# Two helices against a DUF4288 domain: mutations as problems and solutions

The target is a DUF4288 domain-containing protein from Actinomycetes; the sequence shown may be one domain of it. The binder is a 78-residue miniprotein, and every mutation below falls on its first or second helix.

Target sequence: MTATGWFVLVEQSDLGSGGTEYRVAKTIPAGDDADEAWAVALEVARTHDRFGYASSHIREIYRVPDGALRVLFRLHSSHEYVSADFRVSVAELVEVREPEAPPEEPEAGSQRRKFGLFRR

Starting binder sequence: SLAGLSKREFFRRANRGEERVFEAVEEGRAPEPLRGMTLEQVLQVFHRLFEYFERLLEEDPEEAVRALEEFLEEVERL

In silico complex, binder last:
Amino acid sequence: MTATGWFVLVEQSDLGSGGTEYRVAKTIPAGDDADEAWAVALEVARTHDRFGYASSHIREIYRVPDGALRVLFRLHSSHEYVSADFRVSVAELVEVREPEAPPEEPEAGSQRRKFGLFRR
Amino acid sequence: SLAGLSKREFFRRANRGEERVFEAVEEGRAPEPLRGMTLEQVLQVFHRLFEYFERLLEEDPEEAVRALEEFLEEVERL
């Protein structure tokens, strides 16, 4: 058994991507039960609001076939365009691996690494 | 100083300004920096502006408030 617990992942676009690339912005512990994790995911989908859109936008929450929730914010004075969106998914953490011990360095890397002050 | 604005209140005000700009763009009254842009392009401009506001609010709240005030003043001139 390699399961270590359930989490809710929030994915959203970042600066410079123009909204075409998503990154995980939050990893929220959600207990040991997938059904409980789903309840956490729904609450996150209902309340997460990176830029405070709740006062001026319609929030639409969709369940997509792969099991995630997709949340769209539409400016309520225009229903044509999405101002922002994010995804919420339930995930089981299977394994955590610590950094491996550094391998033997093949060589110093650079003669100028610790420039001049104490080099022979 | 306008110290004391929560992130929620900051963005509530920013969103109000964005809504006014979108209304102006849809009515053919785009402010000069946005003229010629599609609504989709304007949305991307605002997404980047809001990311900038978020960072500024974390790093220098007083400057964030001044930047917001400048933005809202420009909106009022539309």
């Amino acid at each position: 058994m390699t399961a270590t617990g359930w989490f809710v992942l929030v994915e959203q676009s970042d600066l410079g991507s123009g909204g075409t690339e998503y990154r995980v912005a939050k990893t929220i512990p959600a207990g040991d039960d997938a059904d409980e994790a789903w309840a956490v995911a729904l609450e996150v989908a209902r309340t997460h609001d990176r830029f405070g859109y709740a006062s001026s936008h319609i929030r639409e929450i969709y369940r997509v076939p792969d099991g995630a929730l997709r949340v769209l914010f539409r400016l309520h004075s225009s229903h044509e365009y999405v101002s922002a969106d994010f995804r919420v998914s339930v995930a089981e953490l299977v394994e955590v691996r610590e950094p491996e011990a550094p391998p033997e360095e093949p060589e110093a890397g650079s003669q100028r690494r610790k420039f001049g002050l104490f080099r022979r | 100083s306008l110290a004391g604005l929560s992130k929620r209140e900051f963005f509530r005000r920013a969103n109000r300004g964005e809504e006014r700009v979108f209304e102006a763009v849809e009515e053919g009254r785009a402010p000069e920096p946005l003229r010629g842009m599609t609504l989709e392009q304007v949305l991307q401009v605002f997404h980047r502006l809001f990311e900038y506001f978020e960072r500024l609010l974390e790093e220098d709240p007083e400057e964030a408030v001044r930047a917001l005030e400048e933005f809202l003043e420009e909106v009022e001139r539309l």

The starting design has no reliable predicted placement on the target, so its contacts cannot be described. It is the first baseline. Each design is compared with the current baseline and replaces it only if its predicted binding is stronger. All structures and binding effects here are computed, not measured, and would need experiments to confirm them.

## 1. Glu51Ile and Arg55Ile

Problem: Two charged residues on the binder's helix 2 both become isoleucine. What happens when charge gives way to nonpolar surface at both positions?

Solution: Predicted binding is stronger, and both mutations enter the baseline. The earlier contacts are unknown, but the new Ile51 packs against target Ser13, Asp14, Leu15 and Phe51. Ile55 has no steady target contact. Nonpolar surface at 51 probably suits Leu15 and Phe51, though the two mutations came together and their shares cannot be separated.

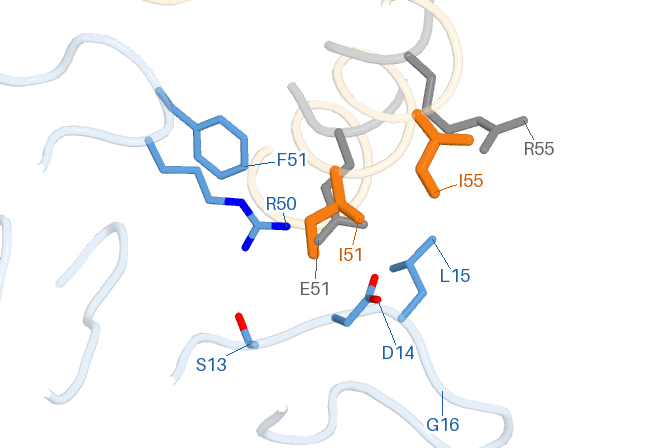
Close-up of Glu51Ile and Arg55Ile with target Ser13, Asp14, Leu15, Gly16, Arg50 and Phe51; old side chains are gray, new ones orange and target residues blue. In every panel, a dashed line is a polar contact in that particular model; the text counts only contacts that most of the models share.

## 2. His47Leu

Problem: His47, also on helix 2, is polar and can hydrogen-bond. Can leucine, which cannot do so through its side chain, take its place?

Solution: The mutation is predicted to be beneficial and joins the baseline. His47 hydrogen-bonds to target Ser13 and packs on Ala84, whereas Leu47 makes only slight contact with Ser13, Phe51 and Ser83. The contacts alone do not explain the gain, since a hydrogen bond disappears and little visible replaces it.

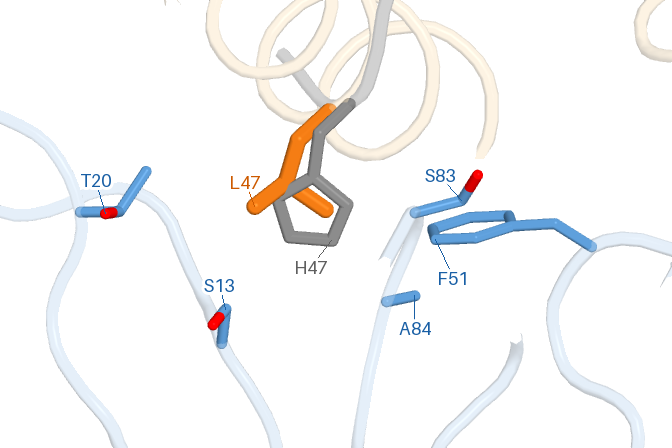
Close-up of His47Leu with target Ser13, Thr20, Phe51, Ser83 and Ala84.

## 3. Arg48Leu

Problem: Next door on helix 2, Arg48 is long and positively charged. Does leucine serve as well here?

Solution: Predicted binding is much weaker, so the baseline keeps Arg48. The arginine packs along target Leu15 and Thr20; with leucine, the model no longer gives a dependable placement. A likely reason is that leucine is shorter and cannot cover the same surface, but the missing pose leaves this open.

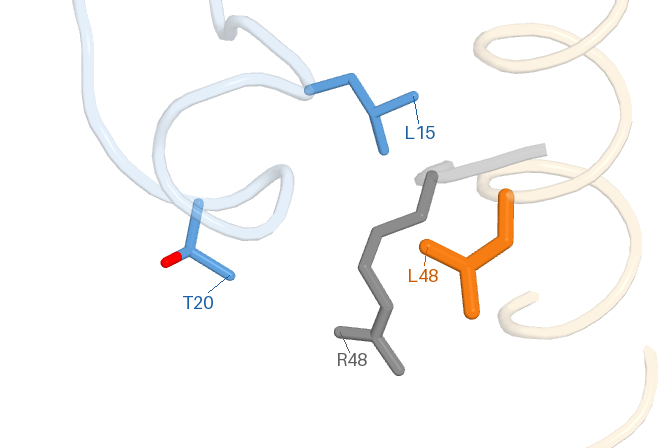
Close-up of Arg48Leu with target Leu15 and Thr20.

## 4. Ile51Arg

Problem: Ile51 sits near the target's negatively charged Asp14. Would a positive charge at this position be an improvement?

Solution: The mutation is computed to be highly unfavorable, and the baseline is unchanged. Ile51 packs on target Ser13, Asp14 and Leu15, while the arginine design has no trustworthy pose. Perhaps any attraction to Asp14 does not repay the loss of compact nonpolar surface beside Leu15.

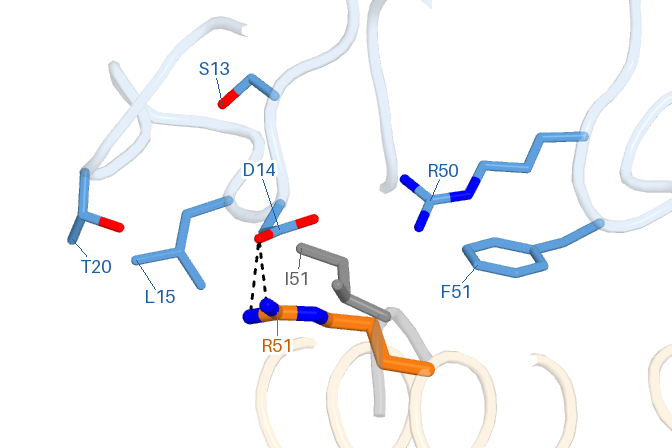
Close-up of Ile51Arg with target Ser13, Asp14, Leu15, Thr20, Arg50 and Phe51.

## 5. Glu18Asp

Problem: On helix 1, Glu18 becomes aspartate, which has the same charge on a shorter side chain. Does that small difference matter?

Solution: It is predicted to be severely deleterious, so Glu18 stays in the baseline. Glu18 has only a marginal contact with target Tyr53, and the aspartate design lacks a credible placement. So slight a contact does not account for so large a loss.

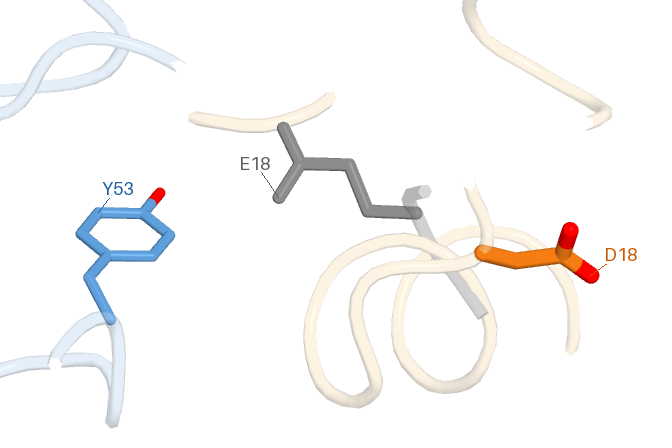
Close-up of Glu18Asp, laid onto the earlier design's pose, with target Tyr53.

## 6. Glu19Asp

Problem: The same shortening is applied to the neighboring Glu19 on helix 1. Can aspartate do this residue's job?

Solution: Predicted binding is far weaker, and the baseline stands. Glu19 hydrogen-bonds to target Ser56; no contact can be assigned to Asp19, because its design has no well-defined pose. The shorter side chain may fail to reach a hydrogen-bonding partner, since the charge itself is unchanged.

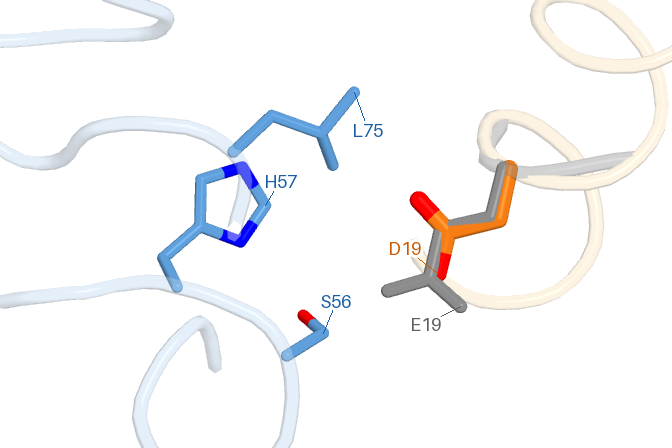
Close-up of Glu19Asp, laid onto the earlier design's pose, with target Ser56, His57 and Leu75.

## 7. Phe22Val

Problem: Phe22, further along helix 1, is large and aromatic. What does the much smaller valine do?

Solution: The mutation is computed to be favorable, and Val22 enters the baseline. Both side chains pack on target Leu75, so the nonpolar contact survives the loss of the ring. Binder Ile51 also gains packing on target Phe51. Valine may simply be bulky enough for Leu75, though this does not fully explain the improvement.

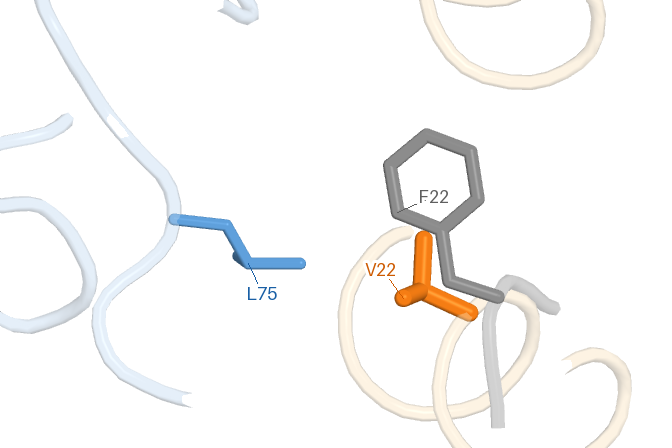
Close-up of Phe22Val with target Leu75.

## 8. Ile51Glu

Problem: On the updated baseline, Ile51 is changed back to the glutamate of the starting design. Is isoleucine still needed?

Solution: Yes, by a wide margin: predicted binding is much weaker with glutamate, and Ile51 remains. Isoleucine packs on target Ser13, Asp14, Leu15 and Phe51, while Glu51 places a negative charge close to the like-charged Asp14. Repulsion there is the probable cause. Binder Glu18 gains a hydrogen bond and packing with target Tyr81, and Glu19 a hydrogen bond to Ser77, but Arg48 loses its packing on Thr20. The gains do not rescue the design.

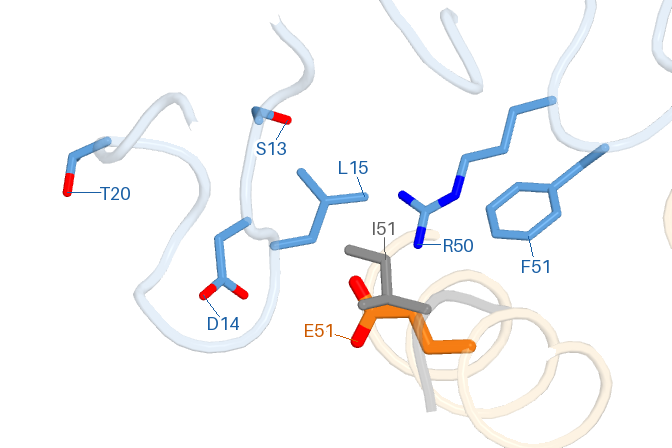
Close-up of Ile51Glu with target Ser13, Asp14, Leu15, Thr20, Arg50 and Phe51.

## 9. Ile51Arg, on the newer baseline

Problem: Arginine at position 51 is tried again, now with Val22 present. Does the changed background alter the result?

Solution: It does not; the mutation is again predicted to be strongly deleterious, and the baseline holds. The packing of Ile51 on target Ser13, Asp14, Leu15 and Phe51 gives way to a design without a convincing pose. As before, a long charged side chain seems a poor substitute for nonpolar surface here.

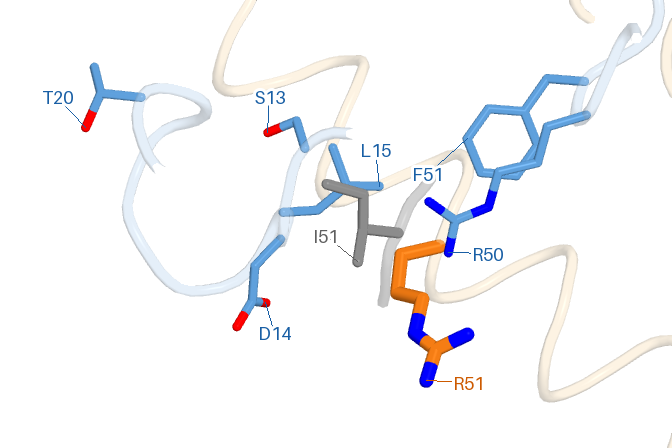
Close-up of Ile51Arg on the newer baseline with target Ser13, Asp14, Leu15, Thr20, Arg50 and Phe51.

## 10. Phe11Val

Problem: Phe11, near the start of helix 1, becomes valine, the same exchange made at position 22. Does it carry over?

Solution: Here it is computed to be very unfavorable, and Phe11 is retained. Phe11 packs on target Phe51, but the valine design yields no definite placement. Valine has no aromatic ring and less surface to offer the target's phenylalanine, which probably matters.

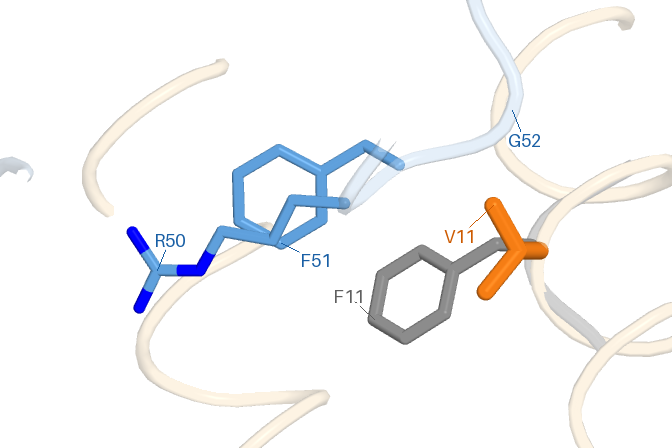
Close-up of Phe11Val, laid onto the earlier design's pose, with target Arg50, Phe51 and Gly52.

## 11. Phe11Trp

Problem: The same position now receives tryptophan, a larger aromatic residue. Is there a use for the extra size?

Solution: Predicted binding is stronger, and Trp11 joins the baseline. Where Phe11 packs on target Phe51 alone, Trp11 covers both Phe51 and Gly52. Binder Leu47 gains packing on Phe51, while Ile51 loses its own. The broader aromatic surface is a reasonable explanation.

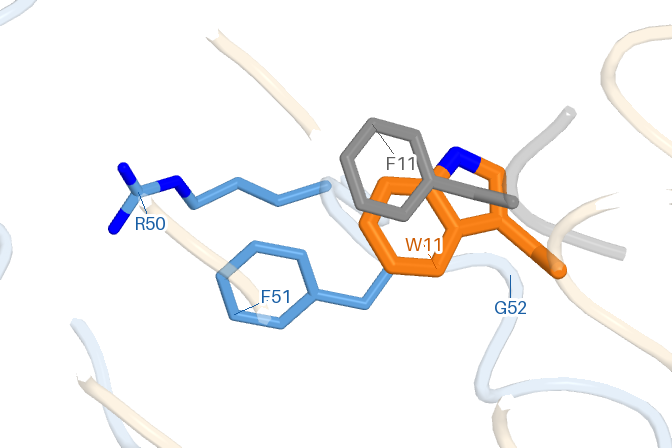
Close-up of Phe11Trp with target Arg50, Phe51 and Gly52.

## 12. Ile51Tyr

Problem: If a bigger aromatic is possible at position 11, what about tyrosine in place of Ile51 on helix 2?

Solution: The mutation is predicted to be deleterious, so isoleucine remains in the baseline. Tyr51 keeps the packing on target Ser13, Asp14 and Leu15 and adds Arg50 and Phe51, yet binder Arg48 loses its packing on Leu15. Tyrosine's bulk may disturb that neighbor; more contacts at one residue do not guarantee a better interface.

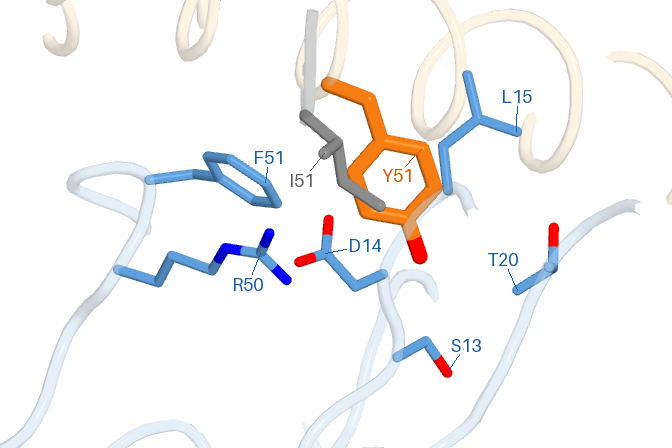
Close-up of Ile51Tyr with target Ser13, Asp14, Leu15, Thr20, Arg50 and Phe51.

## 13. Phe50Gln

Problem: Phe50 on helix 2 is replaced by glutamine, trading an aromatic ring for a polar amide. Can hydrogen bonding make up for the ring?

Solution: Predicted binding is far weaker, and the baseline keeps Phe50. Both residues pack on target Phe51 and Tyr53, and Gln50 even adds a hydrogen bond to Tyr53. Elsewhere, binder Ile51 loses packing on Ser13. A polar group is probably a poor match for this aromatic pair, despite the new bond.

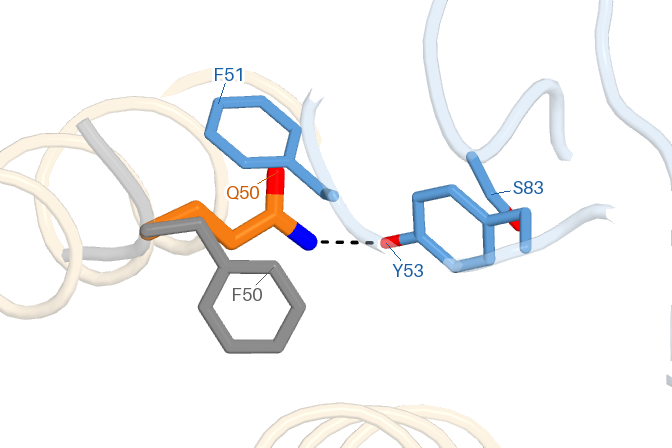
Close-up of Phe50Gln with target Phe51, Tyr53 and Ser83.

## 14. Ile51Val

Problem: Valine is nonpolar like Ile51 but slightly smaller. Is that close enough?

Solution: Not according to the model: the mutation is computed to be unfavorable, though less severely than the charged replacements. The baseline is kept. Ile51 packs on target Ser13, Asp14 and Leu15, whereas Val51 holds only Leu15. The smaller side chain likely covers too little surface.

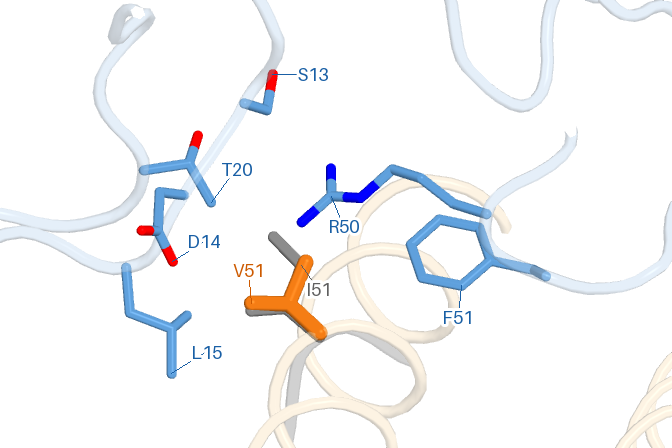
Close-up of Ile51Val with target Ser13, Asp14, Leu15, Thr20, Arg50 and Phe51.

## 15. Asn15Asp

Problem: Asn15 on helix 1 becomes aspartate, nearly identical in size but negatively charged. Does the charge matter?

Solution: It is predicted to be highly deleterious, and Asn15 stays. The asparagine side chain hydrogen-bonds to the backbone of target Phe51 and Gly52 and also packs on Tyr53. The aspartate design has no secure pose. Since size barely changes, the swap of a neutral amide for a charged group is the likely culprit.

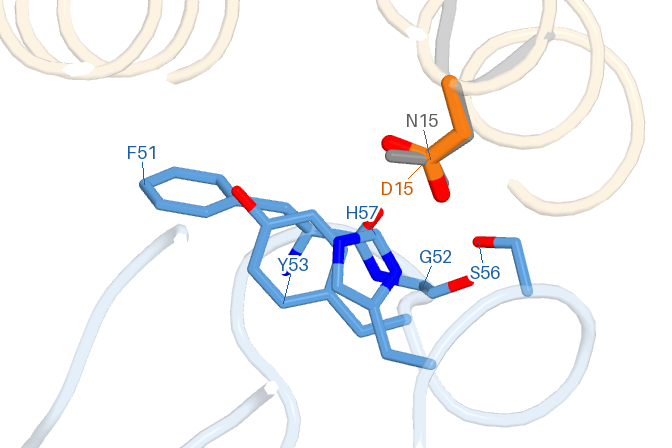
Close-up of Asn15Asp, laid onto the earlier design's pose, with target Phe51, Gly52, Tyr53, Ser56 and His57.

## 16. Glu54Lys

Problem: Glu54 on helix 2 faces target Arg50. What if its charge is reversed?

Solution: Predicted binding drops sharply, and the baseline is unaltered. Glu54 forms a salt bridge with Arg50 and packs on target Phe51, but no firm placement remains with lysine. Two positive charges would be expected to repel where opposite ones attracted.

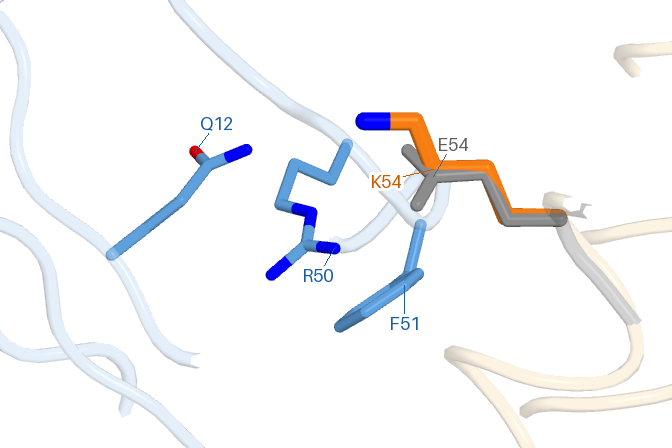
Close-up of Glu54Lys, laid onto the earlier design's pose, with target Gln12, Arg50 and Phe51.

## 17. Leu47Gln

Problem: Leu47 on helix 2 is exchanged for glutamine, returning a polar side chain to this position. Does polarity help now?

Solution: The mutation is computed to be unfavorable, and Leu47 is kept. Leucine packs on target Phe51; glutamine only grazes Ser13, Thr20 and Ser83. Binder Glu18 gains a hydrogen bond and packing with Tyr81, and Glu19 a hydrogen bond to Ser77, but Arg48 loses Leu15 and Ile51 loses Ser13. Losing nonpolar contact with Phe51 is one plausible reason.

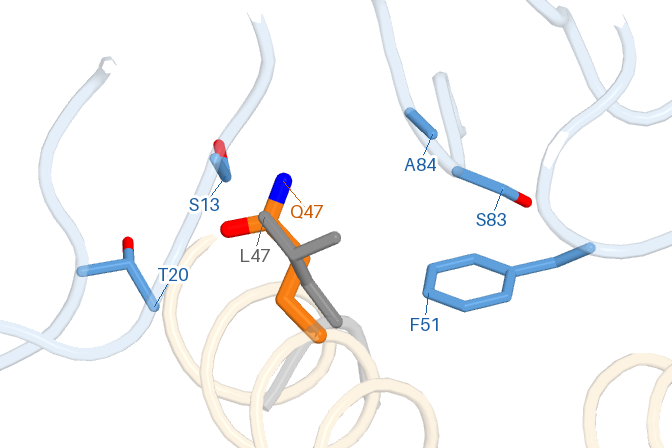
Close-up of Leu47Gln with target Ser13, Thr20, Phe51, Ser83 and Ala84.

## 18. Leu43Ala

Problem: Leu43 on helix 2 is cut back to alanine, removing most of its side chain. Is that surface missed?

Solution: On the contrary, predicted binding is much stronger, and Ala43 enters the baseline. Both residues pack on target Tyr81. With alanine, binder Glu18 also packs on Tyr81 and hydrogen-bonds to both Tyr81 and Ser83. The smaller residue may leave more room for Glu18 to engage.

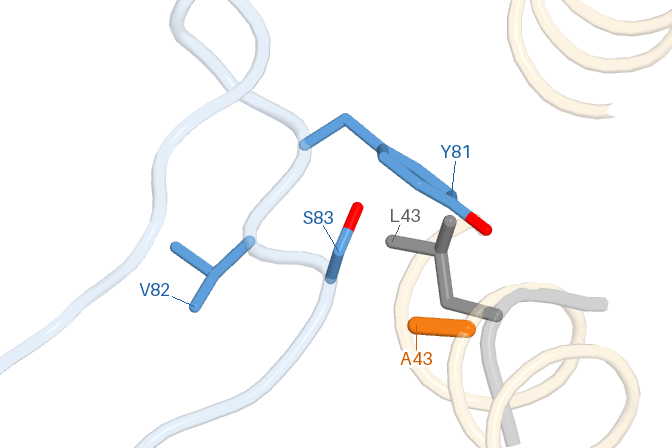
Close-up of Leu43Ala with target Tyr81, Val82 and Ser83.

## 19. Glu54Phe

Problem: Glu54 is tested once more, this time as phenylalanine. Can an aromatic ring stand in for the charge?

Solution: The mutation is predicted to be neutral, so the baseline keeps Glu54. Both side chains pack on target Arg50 and Phe51. Phenylalanine gives up the salt bridge with Arg50, while binder Ile51 gains packing on Phe51. Nonpolar contact may roughly offset the lost charge pairing.

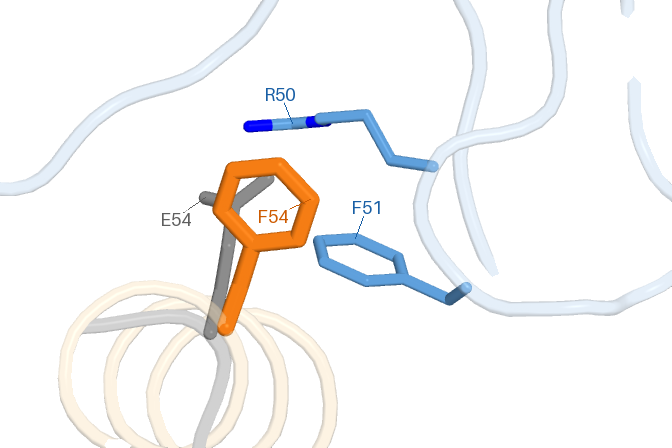
Close-up of Glu54Phe with target Arg50 and Phe51.

## The best design

The overall best is the design that introduced Leu43Ala. It carries Phe11Trp, Phe22Val, Leu43Ala, His47Leu, Glu51Ile and Arg55Ile, and its predicted binding is far stronger than that of the starting design. Unlike the start, it has a confident modelled interface.

Final binder sequence: SLAGLSKREFWRRANRGEERVVEAVEEGRAPEPLRGMTLEQVAQVFLRLFIYFEILLEEDPEEAVRALEEFLEEVERL

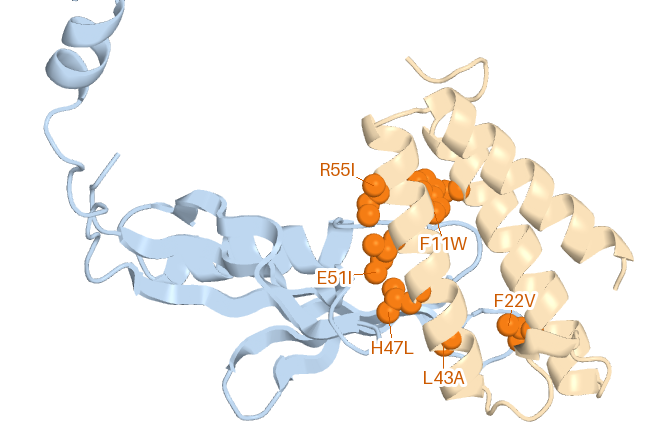
The whole final complex, with the target pale blue, the binder pale orange and the side chains that differ from the start shown as orange spheres.

## What this target wants from a binder

The predictions favor a two-helix surface that matches the target's aromatic and nonpolar patches while placing polar groups precisely. Around target Phe51, they favor a large aromatic at binder position 11, with tryptophan ahead of phenylalanine and valine poor, and phenylalanine rather than glutamine at 50. Asparagine suits 15, where its side chain reaches the target backbone; aspartate does not.

Position 51, beside Asp14 and Leu15, favors isoleucine. Valine and tyrosine are predicted to be worse, and glutamate and arginine much worse. Leucine is preferred to histidine or glutamine at 47, though its contacts explain this only partly. Arginine is preferred to leucine at 48, where it lies along Leu15 and Thr20.

Near Leu75 and Tyr81, smaller residues do well: valine at 22 and alanine at 43. Full-length glutamates are favored at 18 and 19, where aspartate fares badly. At 54, glutamate pairs with Arg50 and phenylalanine is about equal, but lysine should be avoided. The value of isoleucine at 55 remains unsettled, because it was never tested separately.